# Side-chain replacements in a minibinder against a bacterial Aha1-like protein

The starting design was a helical minibinder of 94 residues, modelled against a bacterial Activator of Hsp90 ATPase homologue 1/2-like C-terminal domain-containing protein.

Starting design: ESERERRKRLLRRQLAGEADLAEVAEYRELARQMLERAVNVRRAARGLPIYPNLTQAELMSAARELGMGPRFYALYFHQLDEAEARVRRREAAQ

Target: MANGIEKSIELAAPIERVWSALTDHEAFGQWFRVKLDGPFVVGQVTTGQITYPGHEGVKWTSVTEEIDAPRLFAFRWPHSENPDADISSAPSTRVEFRLKPTAKGTHLTISESGFETLPEDRREEARDGNEEGWEIQVQNIKAFVEA

This is the structural model for those sequences.
């Protein structure tokens, strides 16, 4: 079993449009369905709330780790039982969005790693759930940037 | 075929717009069972009661109280609601 998640997709959109969709917190919020309280800033926490109907109030917390435009955007998010817990001490995983230009648009790779920081009895379920989630979300990103 | 493989196959068909209502319902039940196992493991670890046959809504509420990363579970069930609605509209138009 892989220790992490990796999903790739070809996008028929220029790399700058894809980059903005990932790194502009309002654009990110549109395809992910989250209201982020502020922008992604390296070294800082970003908070927010999920906006799916029936699931409002579910908290988002992340720490931005890298912004290397237009190639790499990365953040870390917690898998703790308390979403208000100190993110520096909570079990967490790192999410990376990597972009490469192609002849017809942009190649996007999404990866998530660090599931070994979770309690052993929760690792497989968390990885499997997030893998299915990213399978859905890569299609949402595609729809957003190719619209 | 394992449960995980079946879930992935059904999800791919759903995302491709190829699933019928029976396949959407099957994926929803498999997703509910996955969430139920995750919730029950965590409740048991905390000494909390385990309840069988919780609905999707009850499981989502339990996951929220447990602080589980419900971001993707919420996405699953929202996507399923949208997929079911699309299939129902398609069938009603026929």
């Amino acid at each position: 079993m892989a220790n992490g998640i990796e999903k790739s997709i070809e996008l028929a959109a220029p790399i700058e449009r894809v980059w903005s969709a990932l790194t502009d917190h309002e654009a990110f919020g549109q395809w992910f369905r989250v209201k982020l309280d502020g922008p992604f800033v390296v070294g800082q926490v970003t908070t927010g709330q999920i906006t799916y109907p029936g699931h409002e109030g579910v908290k988002w917390t992340s720490v931005t780790e890298e912004i290397d435009a237009p190639r790499l955007f990365a953040f870390r998010w917690p898998h703790s039982e308390n979403p208000d817990a100190d993110i520096s001490s909570a079990p967490s995983t790192r999410v990376e969005f990597r972009l490469k230009p192609t002849a017809k648009g942009t190649h996007l790779t999404i990866s998530e790693s660090g599931f070994e920081t979770l309690p052993e009895d929760r690792r497989e379920e968390a990885r499997d759930g997030n893998e299915e989630g990213w399978e859905i979300q890569v299609q949402n990103i595609k729809a957003f940037v190719e619209a | 075929e394992s449960e995980r493989e079946r879930r992935k196959r059904l999800l791919r068909r759903q995302l491709a717009g190829e699933a019928d209502l029976a396949e959407v319902a099957e994926y929803r039940e498999l997703a509910r069972q996955m969430l139920e196992r995750a919730v029950n493991v965590r409740r048991a670890a905390r000494g909390l009661p385990i309840y069988p046959n919780l609905t999707q809504a009850e499981l989502m509420s339990a996951a929220r109280e447990l602080g589980m990363g419900p971001r993707f579970y919420a996405l699953y069930f929202h996507q399923l609601d949208e997929a079911e609605a699309r299939v129902r509209r398609r069938e009603a138009a026929q």

Binder helix 1 lay along an acidic target helix, pairing Arg4, Arg7 and Lys8 with the target's Asp128, Glu131 and Glu132. Helix 4 set Phe72, Leu75 and Tyr76 against a more hydrophobic surface that included target Tyr52, Trp77, Trp134 and Ile136. Helix 2 added salt bridges to target Glu81 and Glu125.

All structures and binding effects were computed, not measured. Each candidate was compared with its parent, the best design up to that point.

## R7Y, R71N and H78W

Binder Arg7 formed a salt bridge with target Glu132. In helix 4, Arg71 touched target Ile50, Trp60, Trp77 and the Pro78 backbone, while His78 met target Arg33, Tyr52 and Pro53. Upon these replacements, the complex was predicted to form less readily. No reliable pose emerged, so the loss could not be traced to any one position.

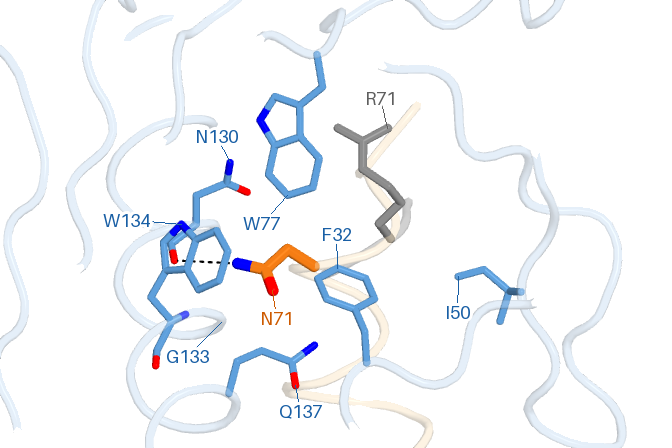
R71N near target Ile50, Trp77 and Trp134, with the old side chain gray, the new one orange and target residues blue. Only one of the repeated predictions is pictured each time, with dashes for its possible hydrogen bonds; some don't hold up in repeat predictions, and the text doesn't count them.

## R7P, K8N and M60R

Binder Arg7 and Lys8 paired with target Glu132 and Glu131, and Met60 in helix 3 rested on target His55. Replacing them strongly disfavored predicted binding, and the binder could not be placed with confidence. Lost charge pairing and a helix-breaking proline were plausible contributors.

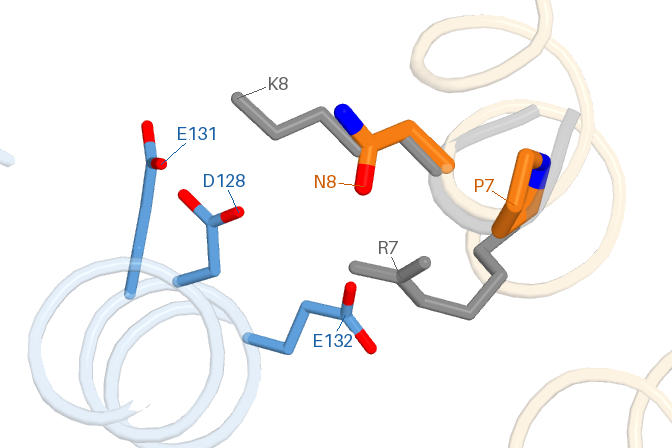
K8N and R7P laid onto the parent's pose, beside target Asp128, Glu131 and Glu132.

## L15Y and Y76H

Leu15 in binder helix 1 touched target Glu135 and Ile136. Binder Tyr76 lay against target Gly129, Glu132 and Ile136, hydrogen-bonding to the glycine backbone. With both replaced, the binder was expected to grip about as well, and the parent was kept. Tyr15 reached target Gln139 and hydrogen-bonded to Asn140, whereas His76 lost target Gly129, so gains may have offset losses.

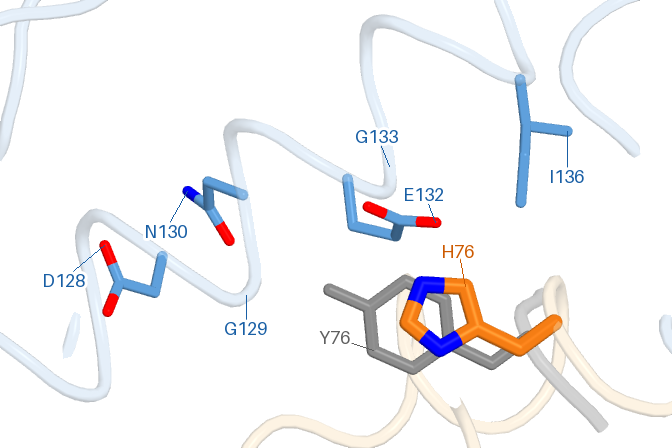
Y76H beside target Gly129, Glu132 and Ile136.

## E36Q

Glu36 in binder helix 2 had no lasting contact with the target. Upon its replacement, the modelled complex formed about as readily, and the parent stood. Gln36 also stayed clear of the target, which probably explained why removing the charge mattered little.

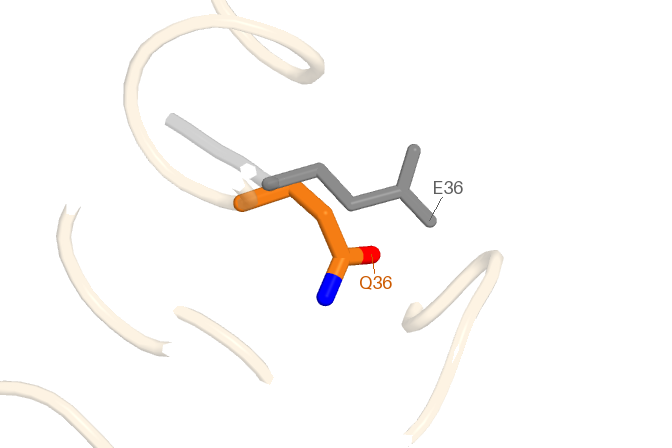
E36Q, with no target residue close enough to draw.

## L11F, R37M and M68I

Binder Leu11 nestled against target Glu132, Glu135 and Ile136. Arg37 in helix 2 and Met68 in a loop only grazed target Glu125 and Ser80, respectively. Together, the replacements disfavored computed binding. Phe11 kept the same partners, Met37 made no stable contact and Ile68 remained peripheral. The salt bridges of helix 1 shifted, with binder Arg4 trading target Glu131 for Glu124. The larger ring may have displaced the helix, although it was not tested alone.

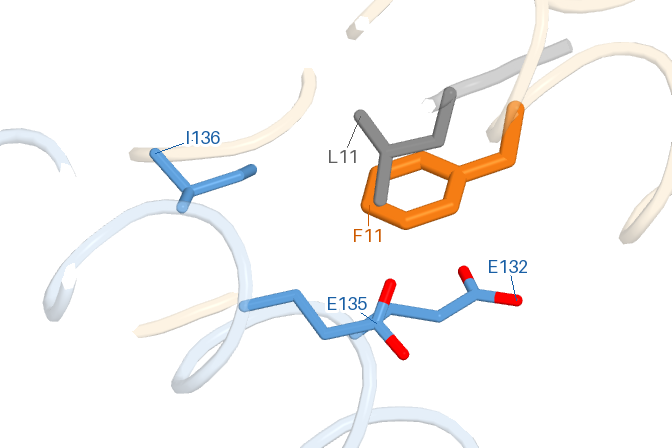
L11F beside target Glu132, Glu135 and Ile136.

## L15V, R37N and R42V

Binder Leu15 contacted target Glu135 and Ile136, and Arg37 brushed target Glu125. Arg42 in helix 2 paired with that glutamate but also lay against the like-charged target Arg122. With these replacements, the predicted grip was about the same, and none was retained. Val15 touched target Gln139, while Asn37 and Val42 had no regular partners. Relief of repulsion may have balanced the lost salt bridge.

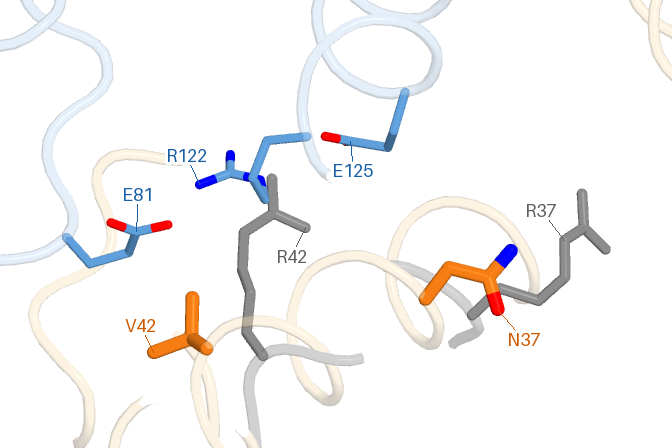
R42V and R37N near target Glu81, Arg122 and Glu125.

## R7S, L15N and L66R

Binder Arg7 and Leu15 engaged target Glu132, Glu135 and Ile136, while Leu66 in helix 3 skimmed target Glu81. Upon their replacement, the complex was predicted to form far less readily. There was no dependable pose to inspect. All three candidates lacking Arg7 shared that problem, suggesting that its salt bridge mattered, though each carried other changes.

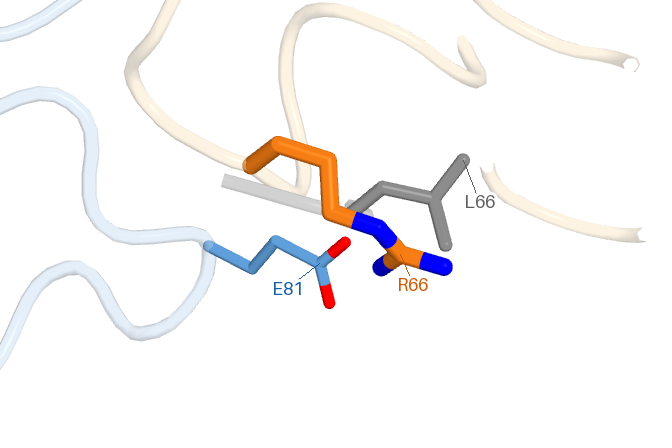
L66R near target Glu81.

## P70L

Pro70, in the binder loop before helix 4, rested on target Val58. Leucine here strongly favored predicted binding, and the candidate became the parent. Leu70 touched the same valine, while binder Arg71 lost its contacts with target Trp60 and the Pro78 backbone. The contacts alone did not explain so large a gain. Leucine may have covered the valine better or relaxed the loop.

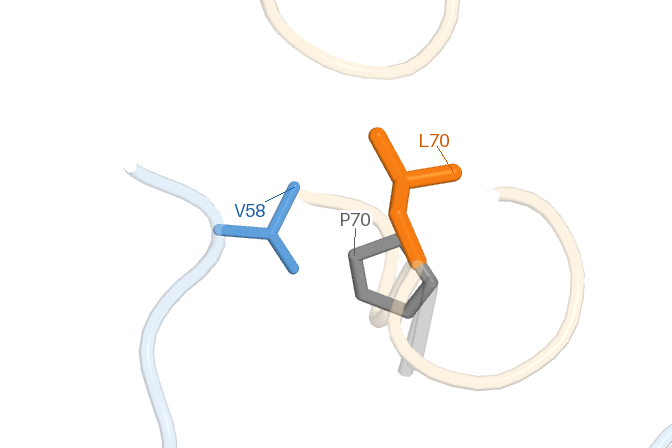
P70L beside target Val58.

## G69P

The neighbouring binder residue, Gly69, had no consistent target partner. With G69P, the binder was expected to grip better, and the replacement was carried forward. Pro69 lay against target His79. Binder Arg71 regained its hydrogen bond to the target Pro78 backbone, Phe72 reached target Phe32, and Tyr73 hydrogen-bonded to target Glu125. Proline probably stiffened the loop in a shape that helped seat helix 4.

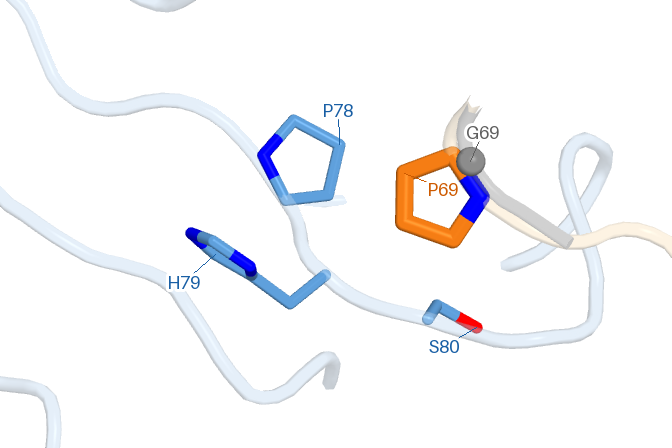
G69P beside target Pro78, His79 and Ser80.

## L15F and Y76F

Binder Leu15 met target Glu135 and Ile136, and Tyr76 still hydrogen-bonded to the target Gly129 backbone. Upon replacement of both, the modelled complex formed more readily, giving a new parent. Phe15 contacted target Ile136 and Gln139. Phe76 gave up the hydrogen bond and lay over target Glu132, Gly133 and Ile136. A nonpolar ring may suit the hollow that glycine leaves on a helix surface, but the two effects were not separated.

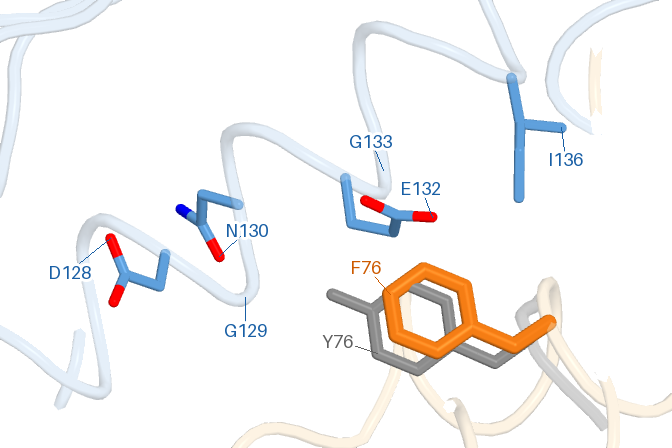
Y76F beside target Gly129, Glu132, Gly133 and Ile136.

## A31V

Ala31 in binder helix 2 made no persistent target contact. Its replacement had a neutral influence on computed binding, leaving the parent unchanged. Val31 did not engage the target either, and its extra bulk appeared to be tolerated.

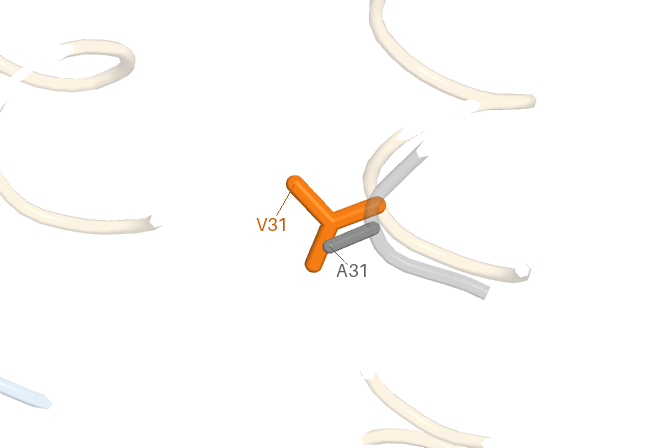
A31V, with no target residue near enough to show.

## R4N and V41N

Binder Arg4 paired with target Glu131, though it sat near the positive target residues Lys7 and Arg127. Val41 in helix 2 touched target Arg122. With both replaced, the binder was predicted to grip worse. Neither asparagine held a contact, so the lost salt bridge, the lost packing or both were likely responsible.

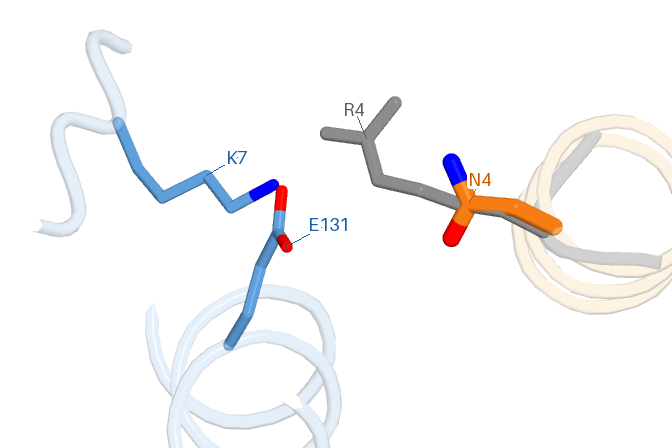
R4N near target Lys7 and Glu131.

## A38Y

Ala38 in binder helix 2 sat against target Glu125. Upon A38Y, the complex was computed to form less readily. Tyr38 nevertheless touched target Glu124, Glu125 and Asp128 and hydrogen-bonded to the aspartate, so the contacts did not account for the decline. The ring may have crowded these carboxylates or screened them from water.

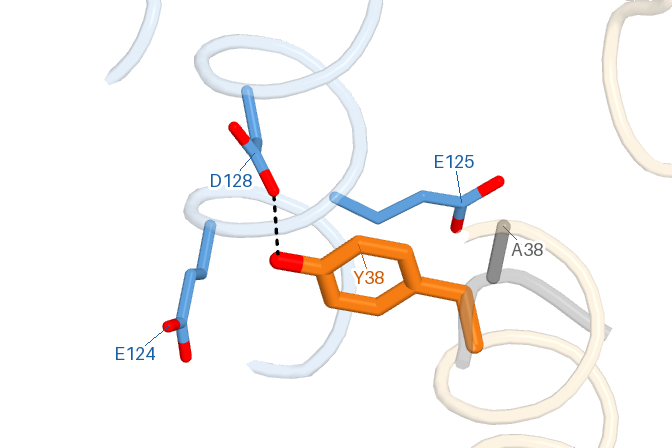
A38Y beside target Glu124, Glu125 and Asp128.

## F76R and E82W

In binder helix 4, Phe76 covered target Glu132, Gly133 and Ile136, and Glu82 paired with target Arg33. The two replacements disfavored predicted binding. Arg76 formed a salt bridge with target Glu132 and a hydrogen bond to the Gly129 backbone, but no longer covered Gly133 or Ile136. Trp82 found no stable partner. The new polar bonds apparently did not repay the lost packing and Arg33 pairing.

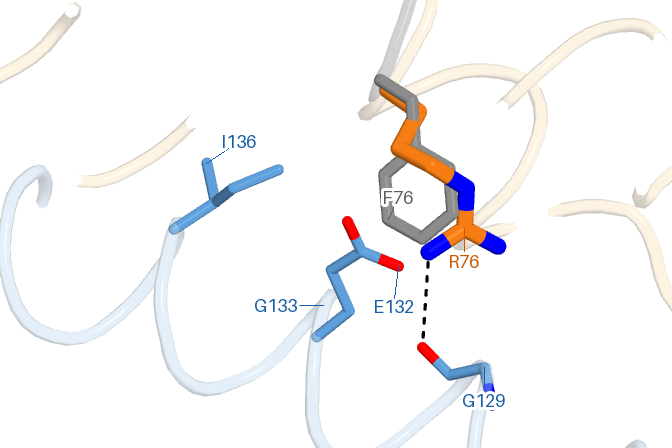
F76R beside target Gly129, Glu132, Gly133 and Ile136.

## Y27H

Tyr27 in binder helix 2 touched and hydrogen-bonded to target Glu132. With Y27H, the modelled grip was about the same, and the parent was retained. His27 preserved the hydrogen bond, which may be all this position needed to supply.

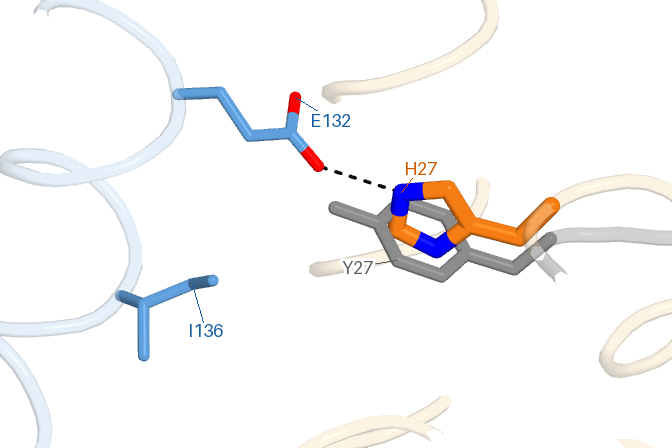
Y27H near target Glu132 and Ile136.

## F15L, A31V and Q79F

Binder Phe15 contacted target Ile136 and Gln139, Ala31 lay outside the interface, and Gln79 in helix 4 only brushed target Ile136 and Asn140. These replacements favored predicted binding and were kept. Leu15 met target Glu135 and Gln139, Val31 remained unengaged, and Phe79 settled against target Ile136. Binder Arg4 and Arg7 also gained salt bridges to target Asp128. Since A31V alone had been neutral, better coverage of Ile136 by Phe79 was a plausible cause, though inseparable from the return of Leu15.

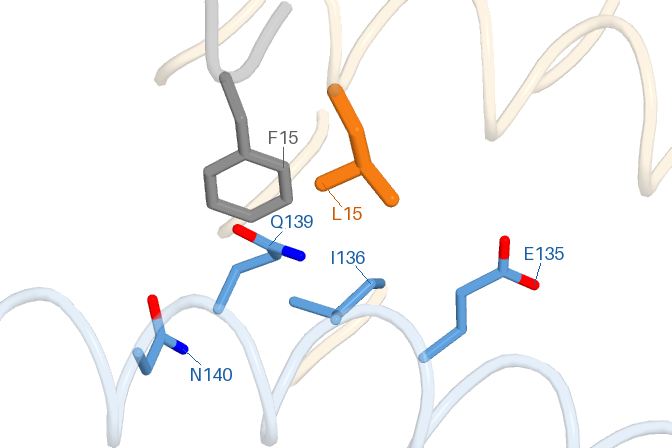
F15L beside target Glu135, Ile136, Gln139 and Asn140.

## A31V, G69P, P70L, Y76F and Q79F combined

The last candidate was the best overall. It differed from the start by these five replacements, had a confidently modelled interface and was predicted to bind far better.

Final design: ESERERRKRLLRRQLAGEADLAEVAEYRELVRQMLERAVNVRRAARGLPIYPNLTQAELMSAARELGMPLRFYALFFHFLDEAEARVRRREAAQ

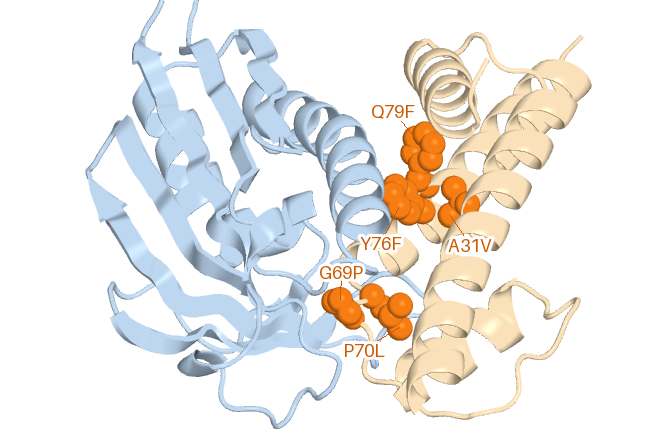
The whole final complex, with the target pale blue, the binder pale orange and side chains that differ from the start as orange spheres.

The predictions favored a hydrophobic centre on binder helix 4: Phe72 against target Trp77 and Trp134, and Leu75, Phe76 and Phe79 around target Gly133 and Ile136. The clearest single-position evidence came from the preceding loop, where proline at 69 met target His79 and leucine at 70 met target Val58. Along the acidic target helix, the favored arrangement kept positive side chains at binder positions 4, 7 and 8, leucine at 11, a hydrogen-bond donor at 27 and a small residue at 38. Positions 15, 31 and 36 appeared more permissive.

The predictions argued against a bulky ring at binder position 38, even one that added contacts. Less directly, because the replacements came in groups, they argued against removing the arginines of helix 1, putting proline in that helix, enlarging Leu11 or exchanging the ring at 76 for a charged side chain.